# Mutating a minibinder against Leptospira CheW

The target was the chemotaxis protein CheW from Leptospira.

Target sequence: MTSFDNRQYLESLEADKTTESQKEYLTFNVEEEIFGIDILKIHEILKPVPITRIPNGDDYILGVINLRGEIIPILDLKQVFGIGYSDIMPSTRIIVVVHEDKRAGILVDTVRQVVKIQFDKVSKATDDLSLNYSSLIESVSQADETLILNLNLSVLINFEQEVI

Starting minibinder sequence: QRRRSGGLSREERRRLIRRPMLMLFLALLKLQYILKFGPLDPEEKKEVEEMIEETKKQLRELEEEMNQ

Structure prediction before any mutation:
Amino acid sequence: MTSFDNRQYLESLEADKTTESQKEYLTFNVEEEIFGIDILKIHEILKPVPITRIPNGDDYILGVINLRGEIIPILDLKQVFGIGYSDIMPSTRIIVVVHEDKRAGILVDTVRQVVKIQFDKVSKATDDLSLNYSSLIESVSQADETLILNLNLSVLINFEQEVI
Amino acid sequence: QRRRSGGLSREERRRLIRRPMLMLFLALLKLQYILKFGPLDPEEKKEVEEMIEETKKQLRELEEEMNQ
Repeated sequence: MTSFDNRQYLESLEADKTTESQKEYLTFNVEEEIFGIDILKIHEILKPVPITRIPNGDDYILGVINLRGEIIPILDLKQVFGIGYSDIMPSTRIIVVVHEDKRAGILVDTVRQVVKIQFDKVSKATDDLSLNYSSLIESVSQADETLILNLNLSVLINFEQEVI
Repeated sequence: QRRRSGGLSREERRRLIRRPMLMLFLALLKLQYILKFGPLDPEEKKEVEEMIEETKKQLRELEEEMNQ
């Protein structure tokens, strides 16, 4: 760092501080719970389209859709958690996410708003319980008075249901 | 209700247990957040800590039932 670039240095610090101090999450409902996904991982949000079933697929995979020539698997979060099946209603949305070159659609009950959360108000989820689905939640955050359960997309997209 | 033959199959029983287990797990995560960041006085902190321990206890009991 040189003293002759002081103005550019200060502008860089302000940009870094703003970007690194906040995360943006798209929030959405599954039943009464509010979940979040890092908006940088979201490719687009769709109204439900016909889903082509996959024979012999895992229960939590509803099927696939053709999105502009790309085949996207559609996941039902209720089935991932093992609590039932989602109904498709007028409010239902498919959130297309991307992680490490893998794409998937997540079927949710309702999409809410994007919220900005300070990094120091995000708490990594920790537990000492060996629950199959516990790794699906990476952190908890709060917007206003609403607690948001942030999904771990790496785990979700690579989800392998181990049922004993 | 009959114990094993006239009621729910093992898989049906496990499905019924999964929902309360998930709800308790999500509640546990929220309580842990509140303990860490909530504006709690010392009495409220103690109450939240007690709720966390009770929730963990209930989760372990359901996990045991799931595995039987």

All structures here were computed, and every outcome reflects a predicted assessment of the interface, not a measured affinity.

## The binder's first helix

The first design carried L26R, replacing a first-helix leucine that lay against the target's Glu33 and Leu149. It scored far below the starting sequence, which remained the reference, the best design so far. Arg26 formed a salt bridge with CheW's Glu33 but lost Leu149, and neighboring binder residues shed contacts too. The ion pair apparently could not repay the lost nonpolar packing.

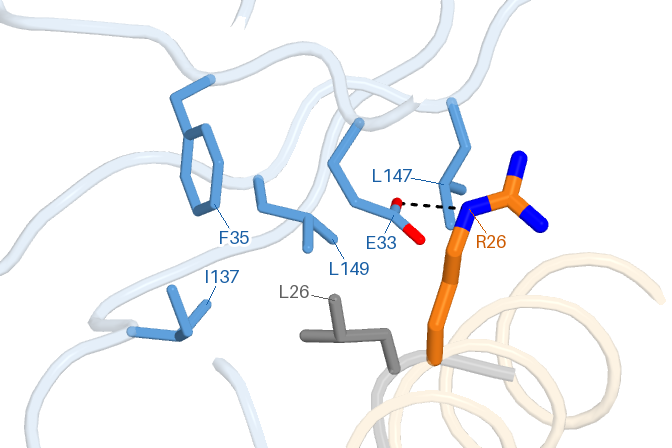
L26R, with the old side chain gray, the new one orange and target residues, including Glu33, Phe35 and Leu149, blue. Dashes in these pictures mark polar contacts in a single prediction; the text goes by what most predictions agree on, which may be fewer bonds.

M23H changed a methionine that only grazed the target's Glu33. The design scored about level with the reference. His23 merely brushed CheW's Glu31 and Glu33, so probably neither side chain contributed much.

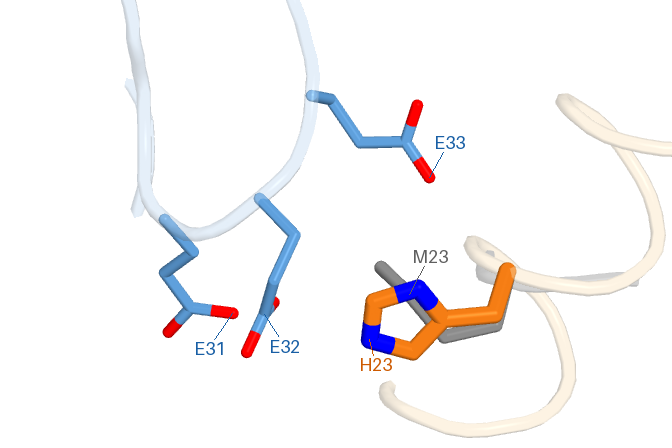
M23H beside target Glu31, Glu32 and Glu33.

R14H replaced an arginine hydrogen-bonded to the backbone of the target's Ile164. The score hardly moved. His14 made no lasting contact, suggesting that this bond to the end of the target chain was dispensable.

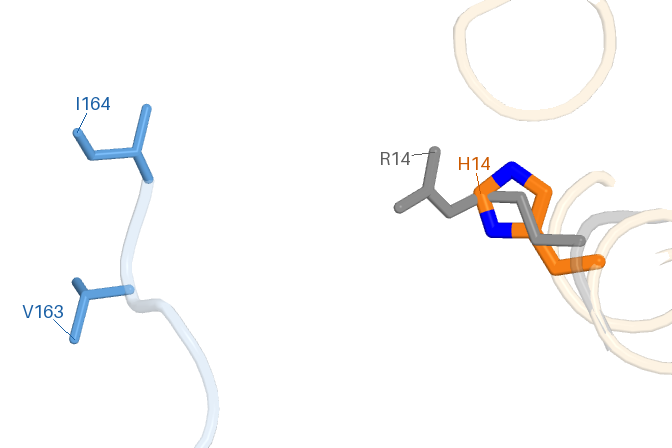
R14H near target Val163 and Ile164.

L26E put an acid in place of the leucine touching CheW's Glu33 and Leu149. This design fell far below the reference. Glu26 still reached both, but brought its negative charge close to that of Glu33, while binder Leu29 lost target Leu149. Repulsion and the cost of shielding a charge from water were likely causes.

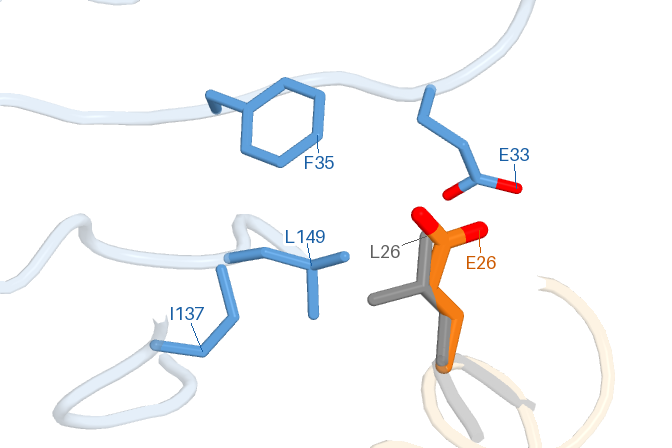
L26E with target Glu33, Phe35, Ile137 and Leu149.

R14M exchanged the arginine bonded to target Ile164 for methionine. The result was comparable to the reference. Like histidine, Met14 found no steady partner, further evidence that the position mattered little.

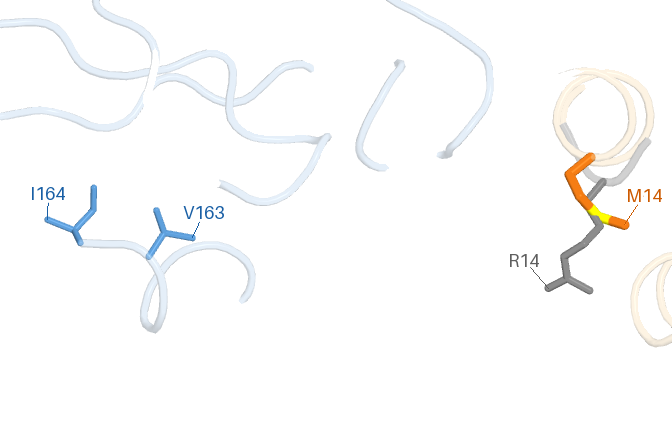
R14M alongside target Val163 and Ile164.

With L26K, lysine took the leucine's place against target Glu33 and Leu149. It scored far below the reference. Like arginine, Lys26 paired with CheW's Glu33 and gave up Leu149. Charges of both signs had now been costly, implying that this site favored a nonpolar group despite the nearby acid.

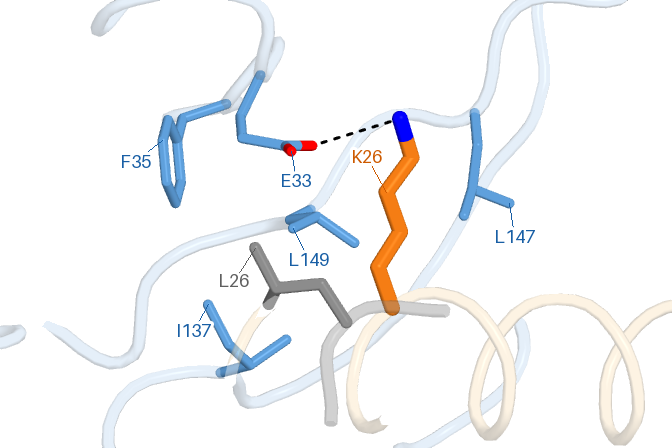
L26K among target Glu33, Phe35, Leu147 and Leu149.

## Along CheW's strands and adjoining loops

The next design combined L29Y and F37I, both in the first helix. Leu29 had rested against target Ala125, Ile137 and Leu149, and Phe37 against target Asp120, Lys121 and Ser123. The pair scored far below the reference. Tyr29 traded Leu149 for a hydrogen bond to the backbone of CheW's Ser134, Ile37 scarcely reached the target, and the binder's backbone bonds to target Tyr133 disappeared. Either mutation could have spoiled the fit.

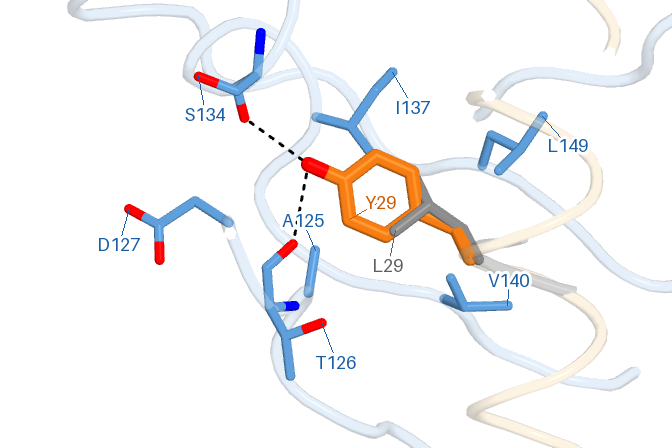
L29Y with target Ala125, Ser134, Ile137 and Leu149.

L26F substituted an aromatic ring for the leucine contacting target Glu33 and Leu149. It scored above the reference and was carried forward in its place. Phe26 kept both partners and added CheW's Phe35, Phe81 and Ile137, although binder Leu22 lost its backbone bond to target Tyr133. The larger, uncharged side chain probably filled a hydrophobic pocket that leucine had only partly occupied.

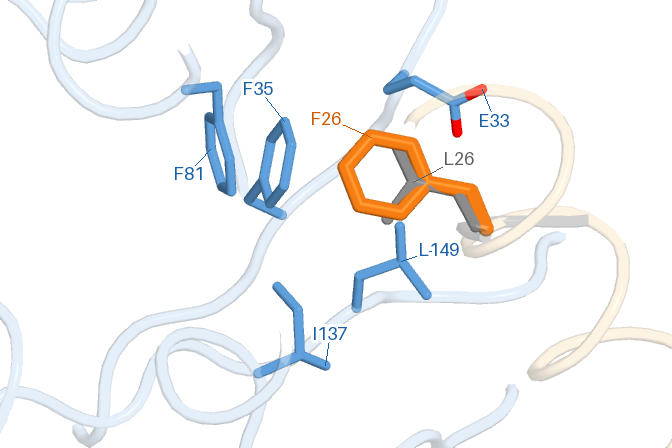
L26F amid target Glu33, Phe35, Phe81, Ile137 and Leu149.

Y33V and F37Q came together. The binder's Tyr33 had bonded to the backbone of target Lys121 and lain across Ser123, Val140, Ser141, Gln142 and Leu147, with binder Phe37 covering target Asp120, Lys121 and Ser123. The score dropped far below the reference. Val33 retained only Val140, whereas Gln37 touched Lys121 and hydrogen-bonded to Ser123 and the Asp120 backbone. Losing tyrosine's broad coverage was a plausible cause, though neither mutation was tested alone.

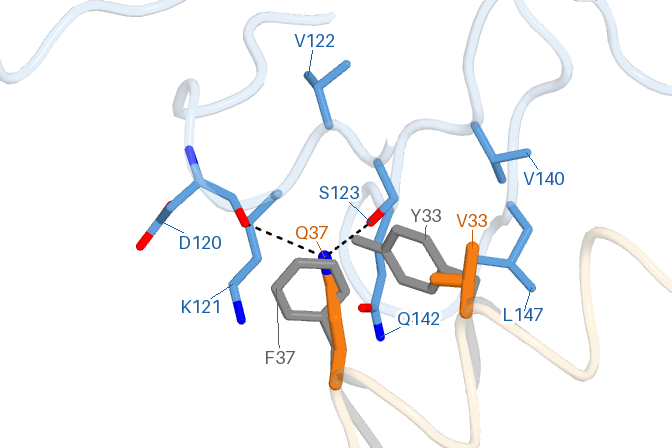
Y33V and F37Q facing target Asp120, Lys121, Ser123, Val140 and Gln142.

L29Y then appeared by itself, replacing the leucine against target Ala125, Ile137 and Leu149. It scored below the reference. Tyr29 again bonded to CheW's Ser134 backbone and lost Leu149, while binder Met21 lost its backbone bond to target Tyr133. Compact leucine seemed to suit this nonpolar patch better than a long ring with a polar tip.

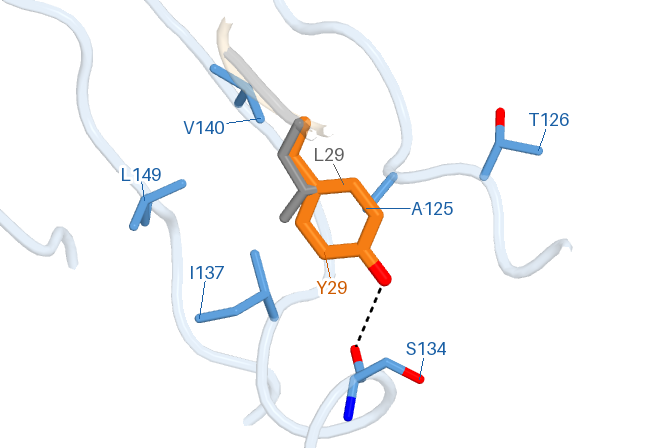
L29Y next to target Ala125, Ser134, Ile137 and Leu149.

## Around CheW's Phe81, Ile83 and Glu33

Another design paired L22T with E63Q. Leu22 had touched target Phe81, Ile83 and Tyr133, while Glu63, on the binder's second helix, skimmed target Ser130 and Leu131. This design scored above the reference, and both mutations were kept alongside L26F. Thr22 preserved leucine's partners and added hydrogen bonds to the Phe81 backbone and to Tyr133, whereas Gln63 stayed peripheral. Threonine offers both a methyl group and a hydroxyl, which may suit this mixed surface, but its contribution was not isolated.

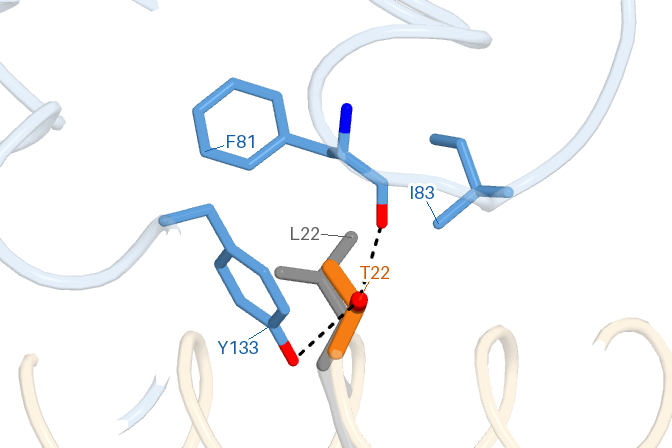
L22T with target Phe81, Ile83 and Tyr133.

M23L altered a methionine that now leaned on target Ile83. It scored on a par with the new reference. Leu23 left Ile83 and only grazed CheW's Glu33, suggesting again that the position was tolerant.

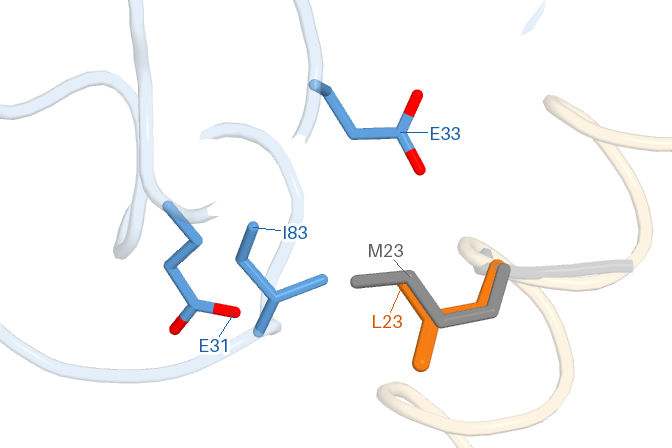
M23L near target Glu31, Glu33 and Ile83.

K30I replaced a lysine that formed a salt bridge with target Glu33 and lay along target Leu147. The design came in below the reference. Ile30 made only glancing contacts, and the second helix lost both Lys56's salt bridge to target Asp128 and Leu59's contact with target Leu129. Lysine probably fitted because its long hydrocarbon stem could pack while its charged tip met the acid.

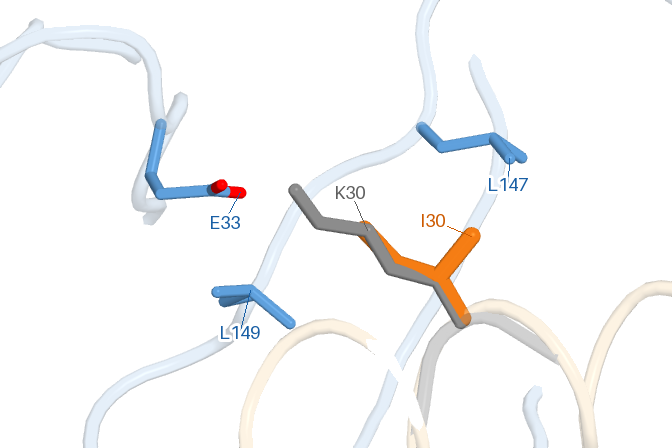
K30I with target Glu33, Leu147 and Leu149, the old binder laid onto the new pose.

F26D and L29Q changed the phenylalanine against target Glu33, Phe35, Phe81 and Leu149, and the leucine against target Ala125, Ile137 and Leu149. Together they scored far below the reference. The binder could not be placed reliably, so no new contacts could be read. Making both residues polar presumably removed the hydrophobic center of the interface.

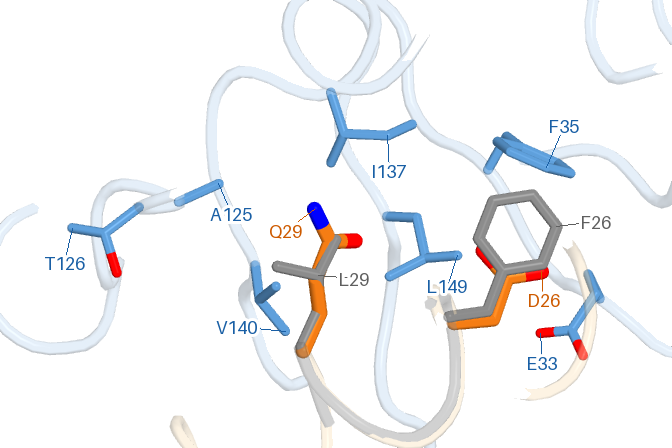
F26D and L29Q laid onto the earlier design's pose, near target Glu33, Phe35, Ile137 and Leu149.

## CheW's loops and the binder's two helices

R15A shortened a first-helix arginine that lay against target Tyr85 and hydrogen-bonded to it. The score was essentially unchanged. Ala15 had no persistent contact, so that interaction appeared to add little.

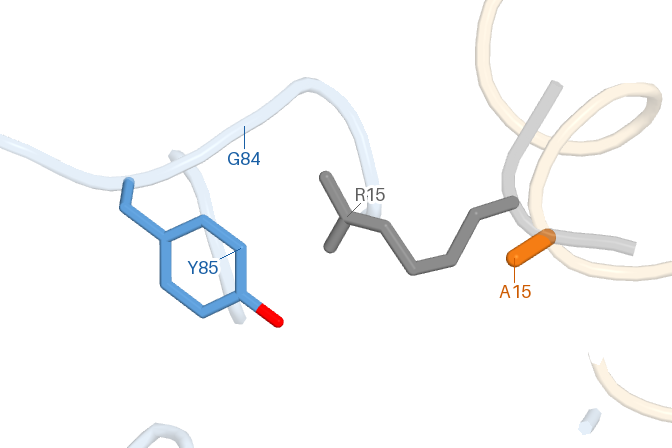
R15A beside target Gly84 and Tyr85.

F25G and F37M replaced two rings: Phe25 had contacted target Leu131, Tyr133 and Ser134, and Phe37 target Asp120, Lys121 and Ser123. The design roughly matched the reference. Gly25 hardly reached Tyr133, binder Thr22 lost its hydrogen bonds to that residue, and Met37 kept Lys121 and Ser123. New contacts from binder Lys36 to target Ser123 and binder Leu59 to target Leu131 may have compensated, but the contacts did not fully explain the tolerance.

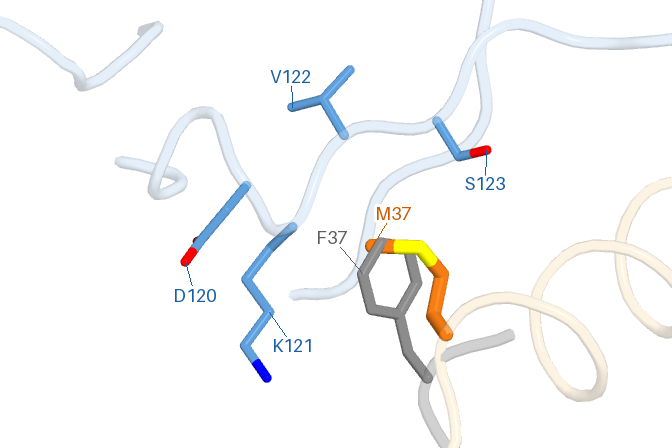
F37M with target Asp120, Lys121, Val122 and Ser123.

Q63H changed a glutamine that lightly touched the target loop from Leu129 to Leu131. It scored about the same as the reference. His63 settled against Leu131, a contact perhaps too peripheral to matter.

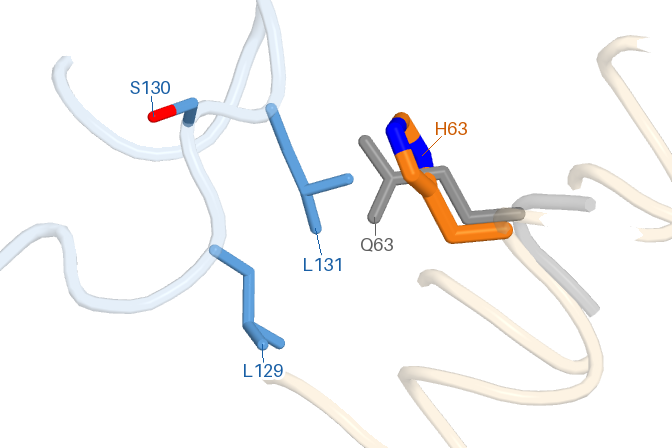
Q63H by target Leu129, Ser130 and Leu131.

G38Q and L59I altered a binder loop glycine with no steady target contact and a second-helix leucine touching target Leu129. The score stayed near that of the reference. Gln38 hydrogen-bonded to CheW's Gln142, and Ile59 reached both Leu129 and Leu131. Extra contacts at the margins again seemed to offer little.

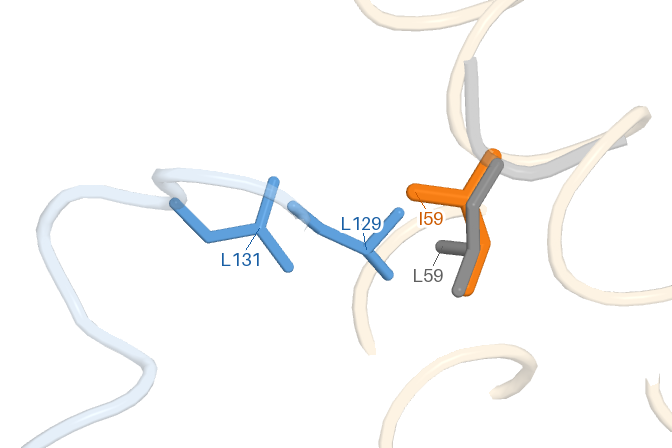
L59I against target Leu129 and Leu131.

## The interface as a whole

The best design carried L22T, L26F and E63Q. It scored above the start, and its interface was predicted with confidence.

Final sequence: QRRRSGGLSREERRRLIRRPMTMLFFALLKLQYILKFGPLDPEEKKEVEEMIEETKKQLRELQEEMNQ

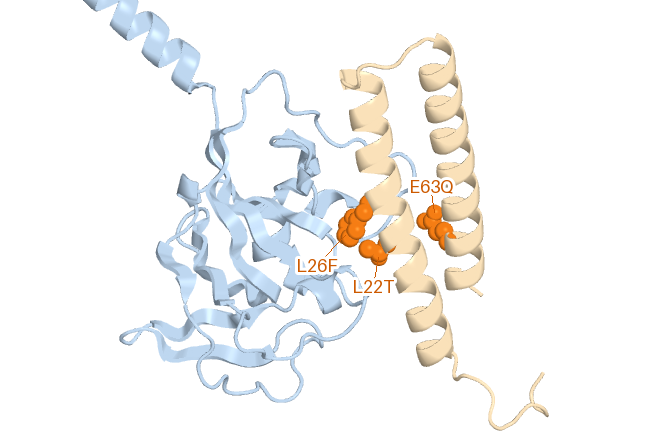
The final complex, with CheW pale blue, the binder pale orange and side chains that differ from the start as orange spheres.

The predictions favored a first helix with a nonpolar center: phenylalanine at binder position 26, against CheW's Phe35, Phe81 and Leu149, and leucine at 29, against its Ala125, Ile137 and Leu149. Beside these, they favored lysine at 30 to meet target Glu33. Tyrosine at binder position 33, spread across the target's strand, and threonine at 22, near target Phe81 and Tyr133, were also favored, though only paired mutations supported them.

Binder positions 14, 15, 23 and 63 tolerated the single mutations tried, and 25, 37, 38 and 59 tolerated certain paired ones. The predictions argued against a charge of either sign at 26, even one making a salt bridge, and against tyrosine at 29, isoleucine at 30, polar residues at both 26 and 29, or giving up the rings at 33 and 37 together.